# Designing a nanobody against a Vibrio PilZ domain-containing protein

Target, a PilZ domain-containing protein from Vibrio: MTMQNHDDQKRKYYRLKYPVKALPRVRINGDVYHVNEVSEGGLRVTLSSIHQFHQGLMIRGTLQLLNCVLAIEGRILRFDQDEVVLKLSKGPSFKHMAAEQRYLLQHFPTHIHMLRRAAANQVA

Starting nanobody, numbered sequentially along the chain: DVQLVESGGGLVQPGGSLRLSCAASGFTLSSYSMGWFRQAPGKEREFIGAIIKAYNEPFYAISEKGRFTISRDNSKNTLYLQMNSLRPEDTAVYYCAKDRGDDTFSPVDTDYWGQGTLVTVSS

This is the structural model for those sequences.
């Protein structure tokens, strides 16, 4: 409750959680990783190995979303279990994120409805 | 000034192939990110793939399973989409698009679209 509530109160950007069947991909130094969450300011990325990355490492890469491809820049913010969180200095815009949500609503409507129900329950 | 003209669409049987062309005029095609979208009736435009100028390599939609190839011929200022193993689900109007920049390709950042070419995959 406290950590999740704290994060929600300090967020600048909507975080879009993707369905497992349609995960975005990010390429960093020739390696490709699946992305679980995307926002204008950050990515949550699944790692198969973490020995190449360390906290604070500056990265550049190519983020492939469902409806676009974008250059990204940022740094490794922290590790959460088998995921790494990236803070982006160059990433998707609000319009890119809106287009992604619209695409998911069209192609994965159950997933979007579940996300909206979860968000509504957090307010209570 | 700036024009994108798609051609090569038509009727094709399932399993068939088509090569779409996008002739560009009014700008140098290789100076920008260029790519393809498609739109089936009643649906939003769907990303197929793009060449991102900054990386000089093609990127394909995550749902794409290796049936499509994007290439360009700079001497003809033309972008291509080779489509193989076509299925009825590929029936759509196919659009060529120019991104305003060179390190992204997105409908949000697209400043010019072609008129589209219809591809119909049917028995």
């Amino acid at each position: 409750m406290t950590m999740q509530n704290h994060d929600d109160q300090k967020r600048k950007y909507y975080r879009l959680k993707y369905p497992v069947k349609a995960l975005p991909r990010v390429r960093i130094n020739g390696d490709v990783y699946h992305v679980n969450e995307v926002s204008e300011g950050g990515l949550r990325v699944t790692l198969s190995s973490i020995h190449q990355f360390h906290q604070g490492l500056m990265i550049r890469g190519t983020l492939q979303l469902l409806n676009c491809v974008l250059a990204i820049e940022g740094r490794i913010l922290r590790f959460d279990q088998d995921e790494v969180v990236l803070k982006l200095s160059k990433g998707p815009s609000f319009k890119h994120m809106a287009a992604e949500q619209r695409y998911l609503l069209q192609h994965f409507p159950t997933h979007i409805h579940m996300l909206r129900r979860a968000a509504a329950n957090q307010v209570a | 000034d700036v024009q994108l003209v798609e051609s090569g669409g038509g009727l094709v049987q399932p399993g068939g192939s088509l090569r779409l062309s996008c002739a560009a005029s009014g700008f140098t095609l290789s100076s920008y990110s260029m790519g393809w979208f498609r739109q089936a009736p009643g649906k939003e435009r769907e990303f197929i793939g793009a060449i991102i100028k900054a990386y000089n390599e093609p990127f394909y939609a995550i749902s794409e399973k290796g049936r499509f190839t994007i290439s360009r011929d700079n001497s003809k200022n033309t972008l291509y989409l080779q489509m193989n193993s076509l299925r009825p689900e590929d029936t759509a109007v196919y659009y060529c698009a120019k991104d305003r920049g060179d390190d992204t390709f997105s409908p949000v950042d697209t400043d010019y679209w072609g008129q589209g070419t219809l591809v119909t995959v049917s028995s």

Every structure and binding effect described here was predicted by computation, not measured.

## Step 1: I52->M/D103->Y/F105->Y

In the nanobody's CDR2, I52 rested against target V69. In CDR3, D103 formed a salt bridge with target K90 and met target A71 through packing and a backbone hydrogen bond, while F105 paired its backbone with that of V69.

The variant was predicted to lose much of its affinity relative to the incumbent, the best design so far. It could not be placed reliably on the target, and this step alone could not single out a cause.

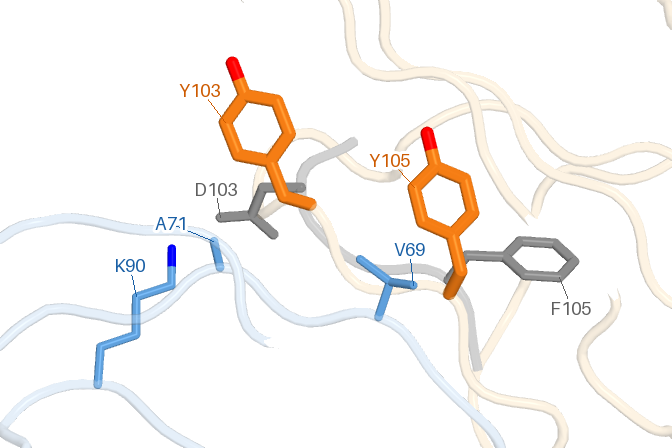
D103->Y and F105->Y beside target V69, A71 and K90, with old side chains in gray, new ones in orange and target residues in blue. Each close-up shows one of several predicted models, with close polar atoms joined by dashes; a bond that most other predictions lack is treated as absent in the text.

## Step 2: E57->D/T104->M/S106->W

Binder E57 formed a salt bridge with target R27, T104 lay against target L70, and S106 grazed target C68 and H96.

Together, these substitutions made predicted binding far weaker, and no dependable binding mode emerged. The shorter aspartate may have struggled to reach R27, or the larger CDR3 side chains may have crowded the interface.

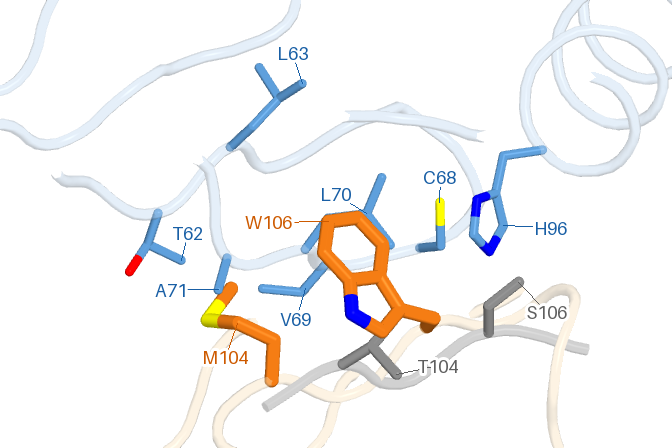
S106->W and T104->M, overlaid on the incumbent's pose near target C68, L70 and H96.

## Step 3: F105->Y

This substitution added only a hydroxyl to binder F105, whose backbone was hydrogen-bonded to that of target V69.

It severely hindered modelled binding, leaving the nanobody's position uncertain. Tyrosine can make the same backbone bond, so that contact does not explain the loss. Perhaps the ring sat where a polar tip could not be accommodated.

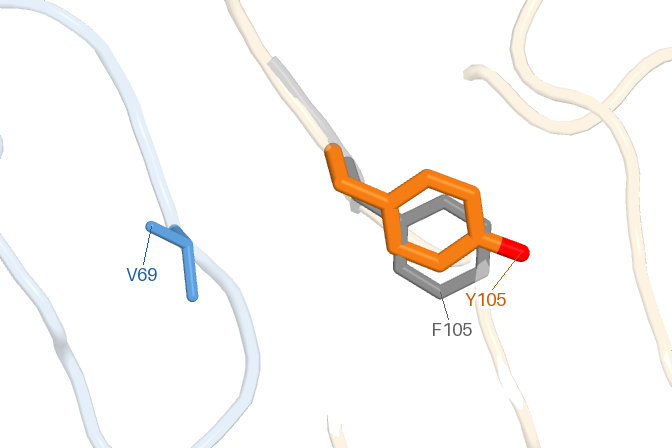
F105->Y next to target V69.

## Step 4: V108->D

Binder V108, in CDR3, nestled against K95 and H96 on a target helix.

Carrying V108->D, the binder formed a weaker predicted interaction than the incumbent. The aspartate only brushed target K95 and A99. An acid near a lysine might seem attractive, but valine's nonpolar packing was probably worth more here than the opposite charge.

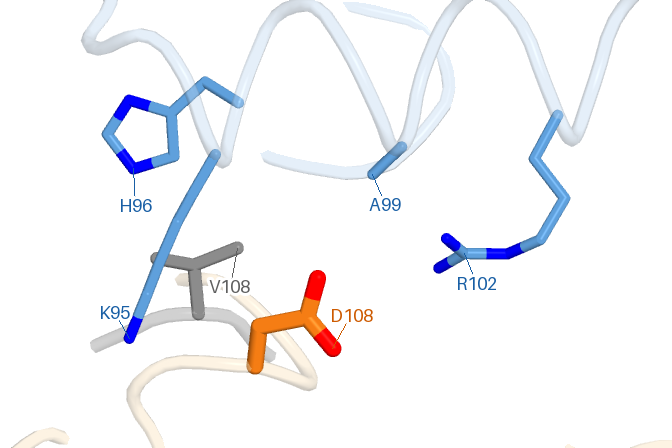
V108->D with target K95, H96, A99 and R102.

## Step 5: M34->V

Binder M34, in CDR1, had no lasting contact with the target.

The M34->V variant was predicted to be a better binder and became the incumbent. Valine made no stable contact either, so direct interactions do not explain the gain. This position usually points into a nanobody's core, where a smaller, branched residue might adjust how the loops are supported.

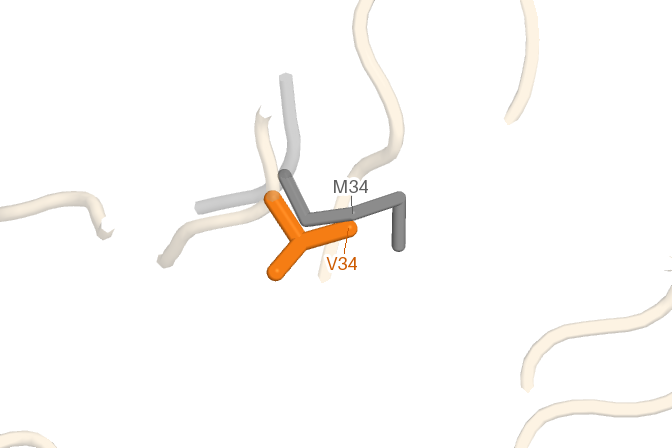
M34->V, with no target residue near enough to be drawn.

## Step 6: T104->K/P107->L/D109->T

In the binder's CDR3, T104 touched target L70, P107 sat against target N67, and D109 both packed against and hydrogen-bonded to target H96.

The model suggested that these substitutions greatly hindered recognition. K104 still reached L70, but L107 and T109 only skimmed their partners. Elsewhere, binder F47, Y55 and F59 picked up contacts, while the F47 backbone bond to target N67 disappeared, as did packing of F59 with target R27 and D103 with target A71. A looser CDR3 may have shifted the wider interface.

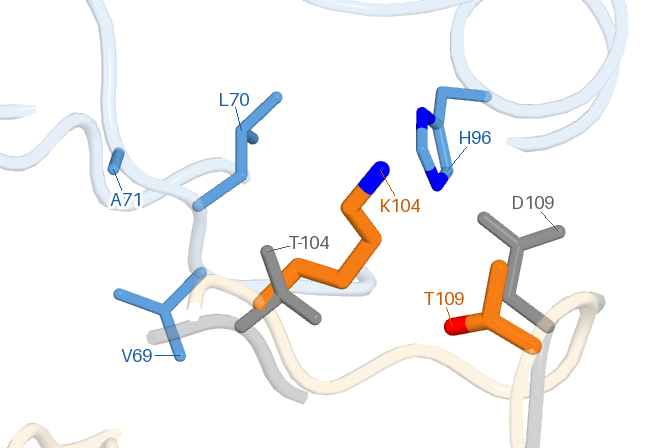
T104->K and D109->T with target V69, L70, A71 and H96.

## Step 7: P107->V

Binder P107 leaned on N67 in a target loop.

The P107->V variant lost affinity in the prediction, and valine kept no consistent contact with the target. Proline restricts the backbone and may have held this part of CDR3 against N67, which would also fit leucine's faint contact in step 6.

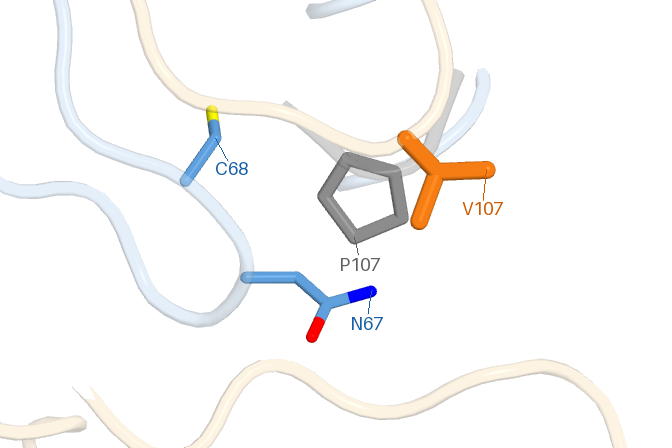
P107->V beside target N67 and C68.

## Step 8: S31->D/I52->L/T110->I

Binder I52 touched target V69, whereas S31 in CDR1 and T110 in CDR3 had no regular partners on the target.

These substitutions made computed binding stronger, and all three joined M34->V in the new incumbent. L52 still met V69, while D31 and I110 made no lasting target contact. Binder F47 moved its packing from target V69 to C68, Y55 lost a hydrogen bond to target T62, and F59 stopped packing against target R27. Leucine may have offered a better hydrophobic shape, but no substitution here was tested alone, so the credit belongs to the set.

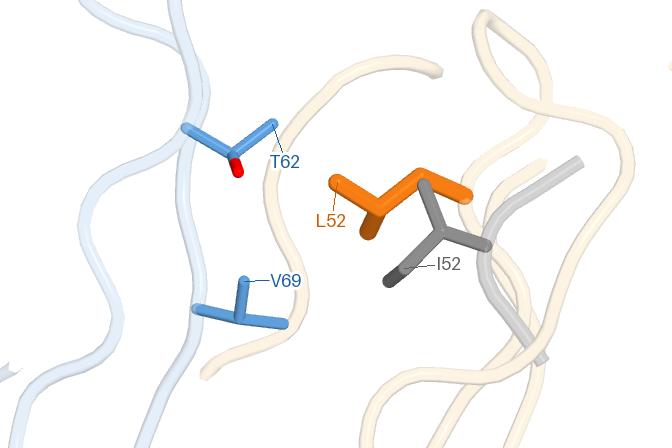
I52->L with target T62 and V69.

## Step 9: V108->W

Here tryptophan replaced the compact binder valine that lay against target K95 and H96.

For this binder, V108->W was predicted to hinder binding heavily. Tryptophan kept those partners and reached target A99. Binder Y55 and S106 gained hydrogen bonds and F47 returned to target V69, but F47 lost its backbone bond to target N67, and both F47 and S106 ceased packing against target C68. The bulky ring may have levered the nanobody away from that loop, at a cost the new contacts did not repay.

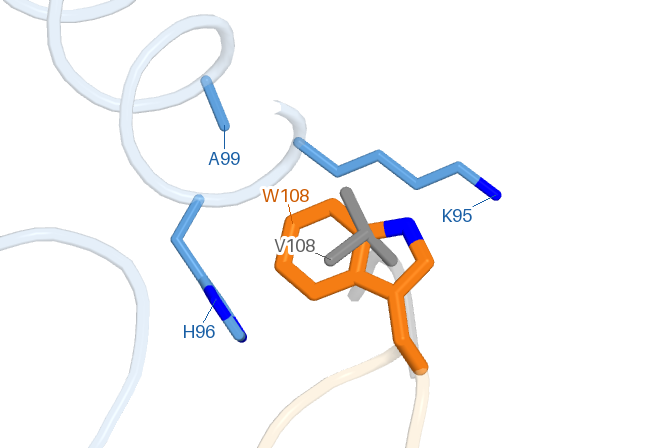
V108->W beside target K95, H96 and A99.

## Step 10: L52->Q/D103->L/P107->N

Binder L52 contacted target V69, D103 held target A71 and K90, and P107 now only grazed target N67 and C68.

With these substitutions, the predicted interaction was far weaker than the incumbent's, and the complex had no trustworthy arrangement. Plausible costs included a polar amide beside hydrophobic V69, the missing charge opposite K90 and a more flexible CDR3.

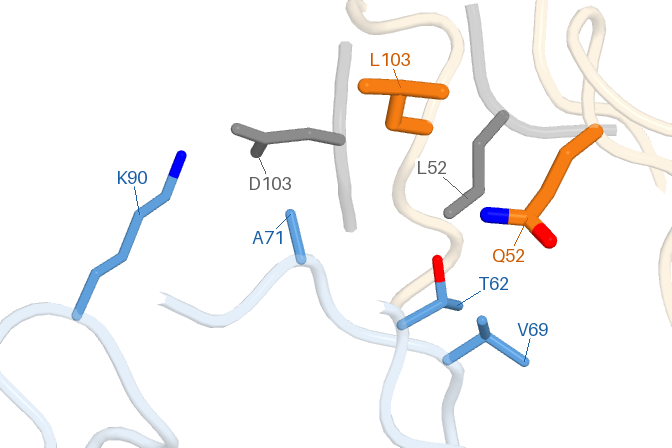
D103->L and L52->Q with target T62, V69, A71 and K90.

## Step 11: D109->T

Binder D109 was hydrogen-bonded to H96 on the target helix.

The D109->T variant was modelled as a worse binder than the incumbent. Threonine made no persistent target contact. Although it can form hydrogen bonds, it is neutral and has less reach, probably making it a poorer partner for this histidine.

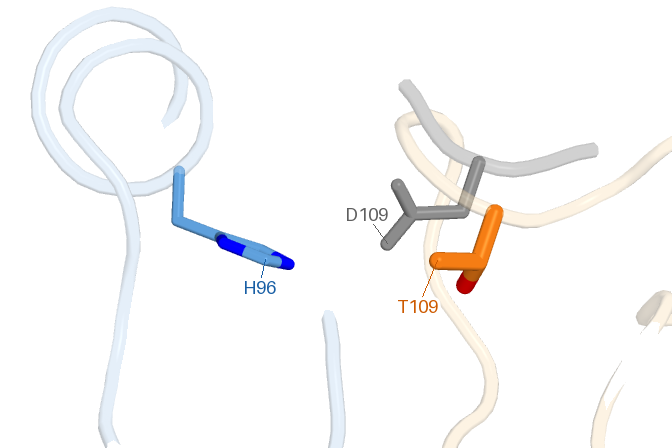
D109->T next to target H96.

## Step 12: T104->W/F105->Y/D109->T

Binder T104 lay against target L70, F105 shared a backbone hydrogen bond with target V69, and D109 bonded to target H96.

The calculations suggested that this combination sharply impaired recognition, and they yielded no reliable placement. F105->Y and D109->T had each been unfavorable alone and could account for the result, leaving tryptophan's contribution unknown.

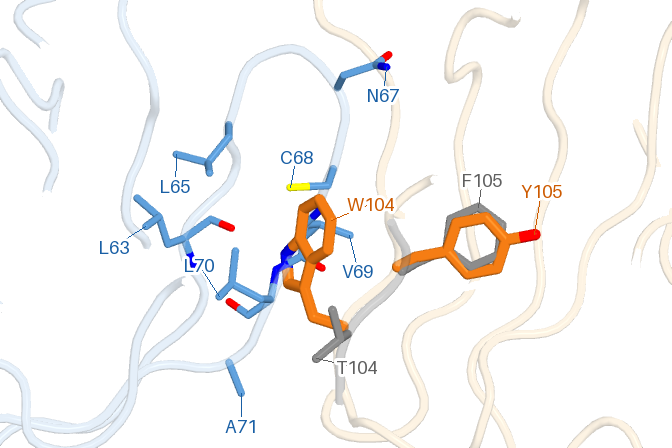
T104->W and F105->Y, overlaid on the incumbent's pose near target C68, V69 and L70.

## Step 13: D103->S/S106->T/D109->P

Binder D103 engaged target A71 and K90, S106 rested on target C68, and D109 bonded to target H96.

This variant suffered a large loss of predicted affinity, and its docking was uncertain. Removing both carboxylates probably sacrificed the interactions with K90 and H96, and proline may also have distorted the loop.

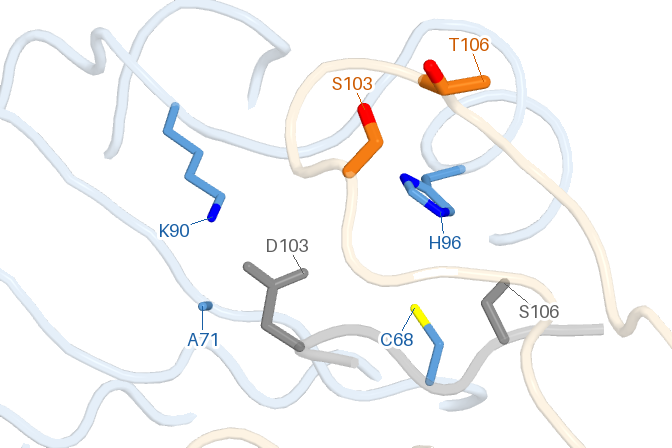
D103->S and S106->T, overlaid on the incumbent's pose with target C68, A71, K90 and H96.

## Step 14: D103->I/T104->F/S106->T

These binder residues ran along a target strand and its adjoining loop: D103 at A71, T104 at L70 and S106 at C68. D103 also bridged to target K90.

The substitutions made expected binding much weaker, with no clear bound geometry. Isoleucine cannot form a salt bridge, and the extra bulk may have kept the two backbones from pairing.

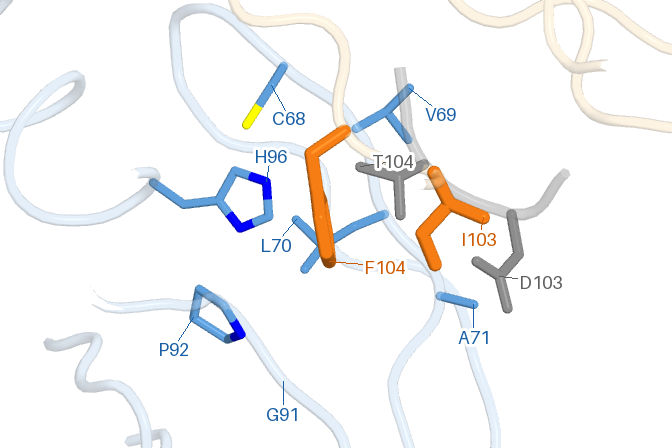
T104->F and D103->I, overlaid on the incumbent's pose near target V69, L70, A71 and H96.

## Step 15: Y55->L/D103->V/T104->W

Binder Y55, in CDR2, sat against target T62, while D103 met target A71 and K90 and T104 met target L70.

The trio badly hindered predicted binding, and the variant's contacts could not be established. Although the causes were not separated, the result echoed step 14, which also combined a hydrophobic residue at 103 with an aromatic one at 104.

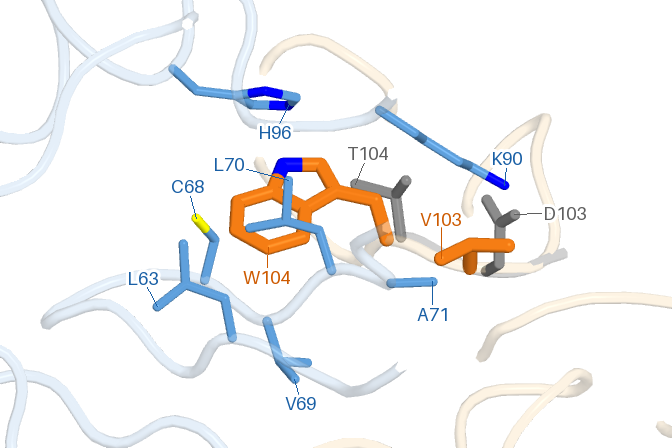
T104->W and D103->V, overlaid on the incumbent's pose near target L70, A71 and K90.

## Step 16: T104->S

This substitution removed a methyl group from binder T104, the neighbor of target L70.

Carrying T104->S, the binder formed a predicted interaction that roughly matched the incumbent's, and the incumbent was kept. Serine still lay against L70, suggesting that the methyl contributed little.

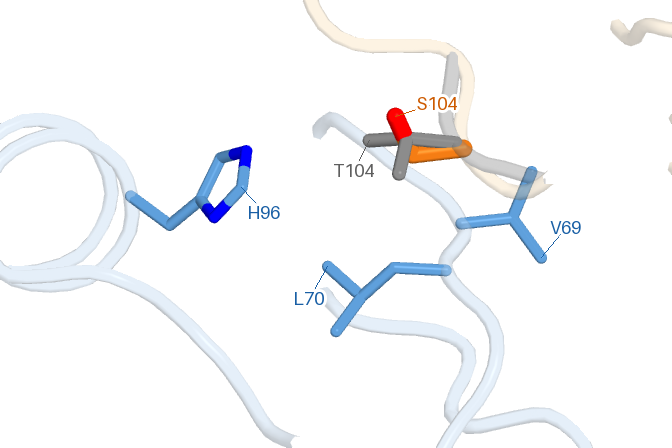
T104->S with target V69, L70 and H96.

## The final design: S31->D/M34->V/I52->L/T110->I

The best design combined the substitutions from steps 5 and 8. It was predicted to bind far better than the starting nanobody, with a confidently modelled interface.

Final sequence: DVQLVESGGGLVQPGGSLRLSCAASGFTLSDYSVGWFRQAPGKEREFIGAILKAYNEPFYAISEKGRFTISRDNSKNTLYLQMNSLRPEDTAVYYCAKDRGDDTFSPVDIDYWGQGTLVTVSS

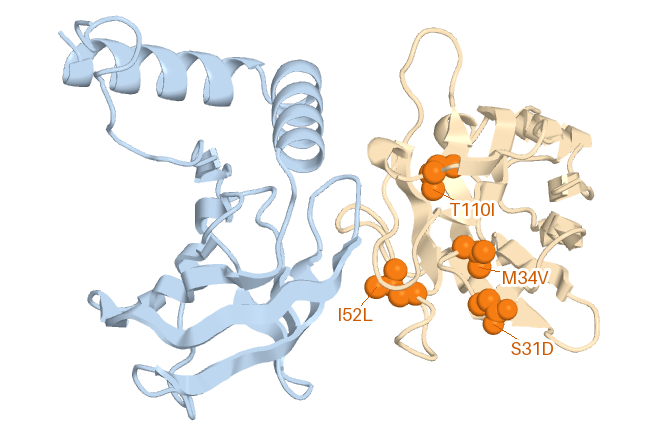
The whole final complex, with the target in pale blue, the binder in pale orange and the side chains changed from the start as orange spheres.

## What this target wants from a binder

The predictions favor a CDR3 that pairs its backbone with target V69 and A71 through binder F105 and D103. Single substitutions support keeping phenylalanine at 105, proline at 107, a compact hydrophobic residue at 108 against target K95 and H96, and aspartate at 109 for H96. A small threonine or serine suits 104, beside target L70. Aspartate at 103, facing target K90, and serine at 106, beside target C68, also look worth keeping, though they were only changed in combinations.

Outside CDR3, the favored design sets hydrophobic or aromatic L52, Y55 and F59 against the patch formed by target T62 and V69, with acidic E57 opposite target R27. Its framework contributes too, though it was never varied: F47 meets target N67 and C68, Y60 makes a backbone hydrogen bond with target Q64, and I62 fits against target P24, R25, Q64 and L66.

The predictions argue against tyrosine at binder position 105, an acid or a large ring at 108, and replacing several CDR3 contact residues at once. They favor preserving that stretch and looking for gains in conservative hydrophobic swaps and positions outside the contact surface.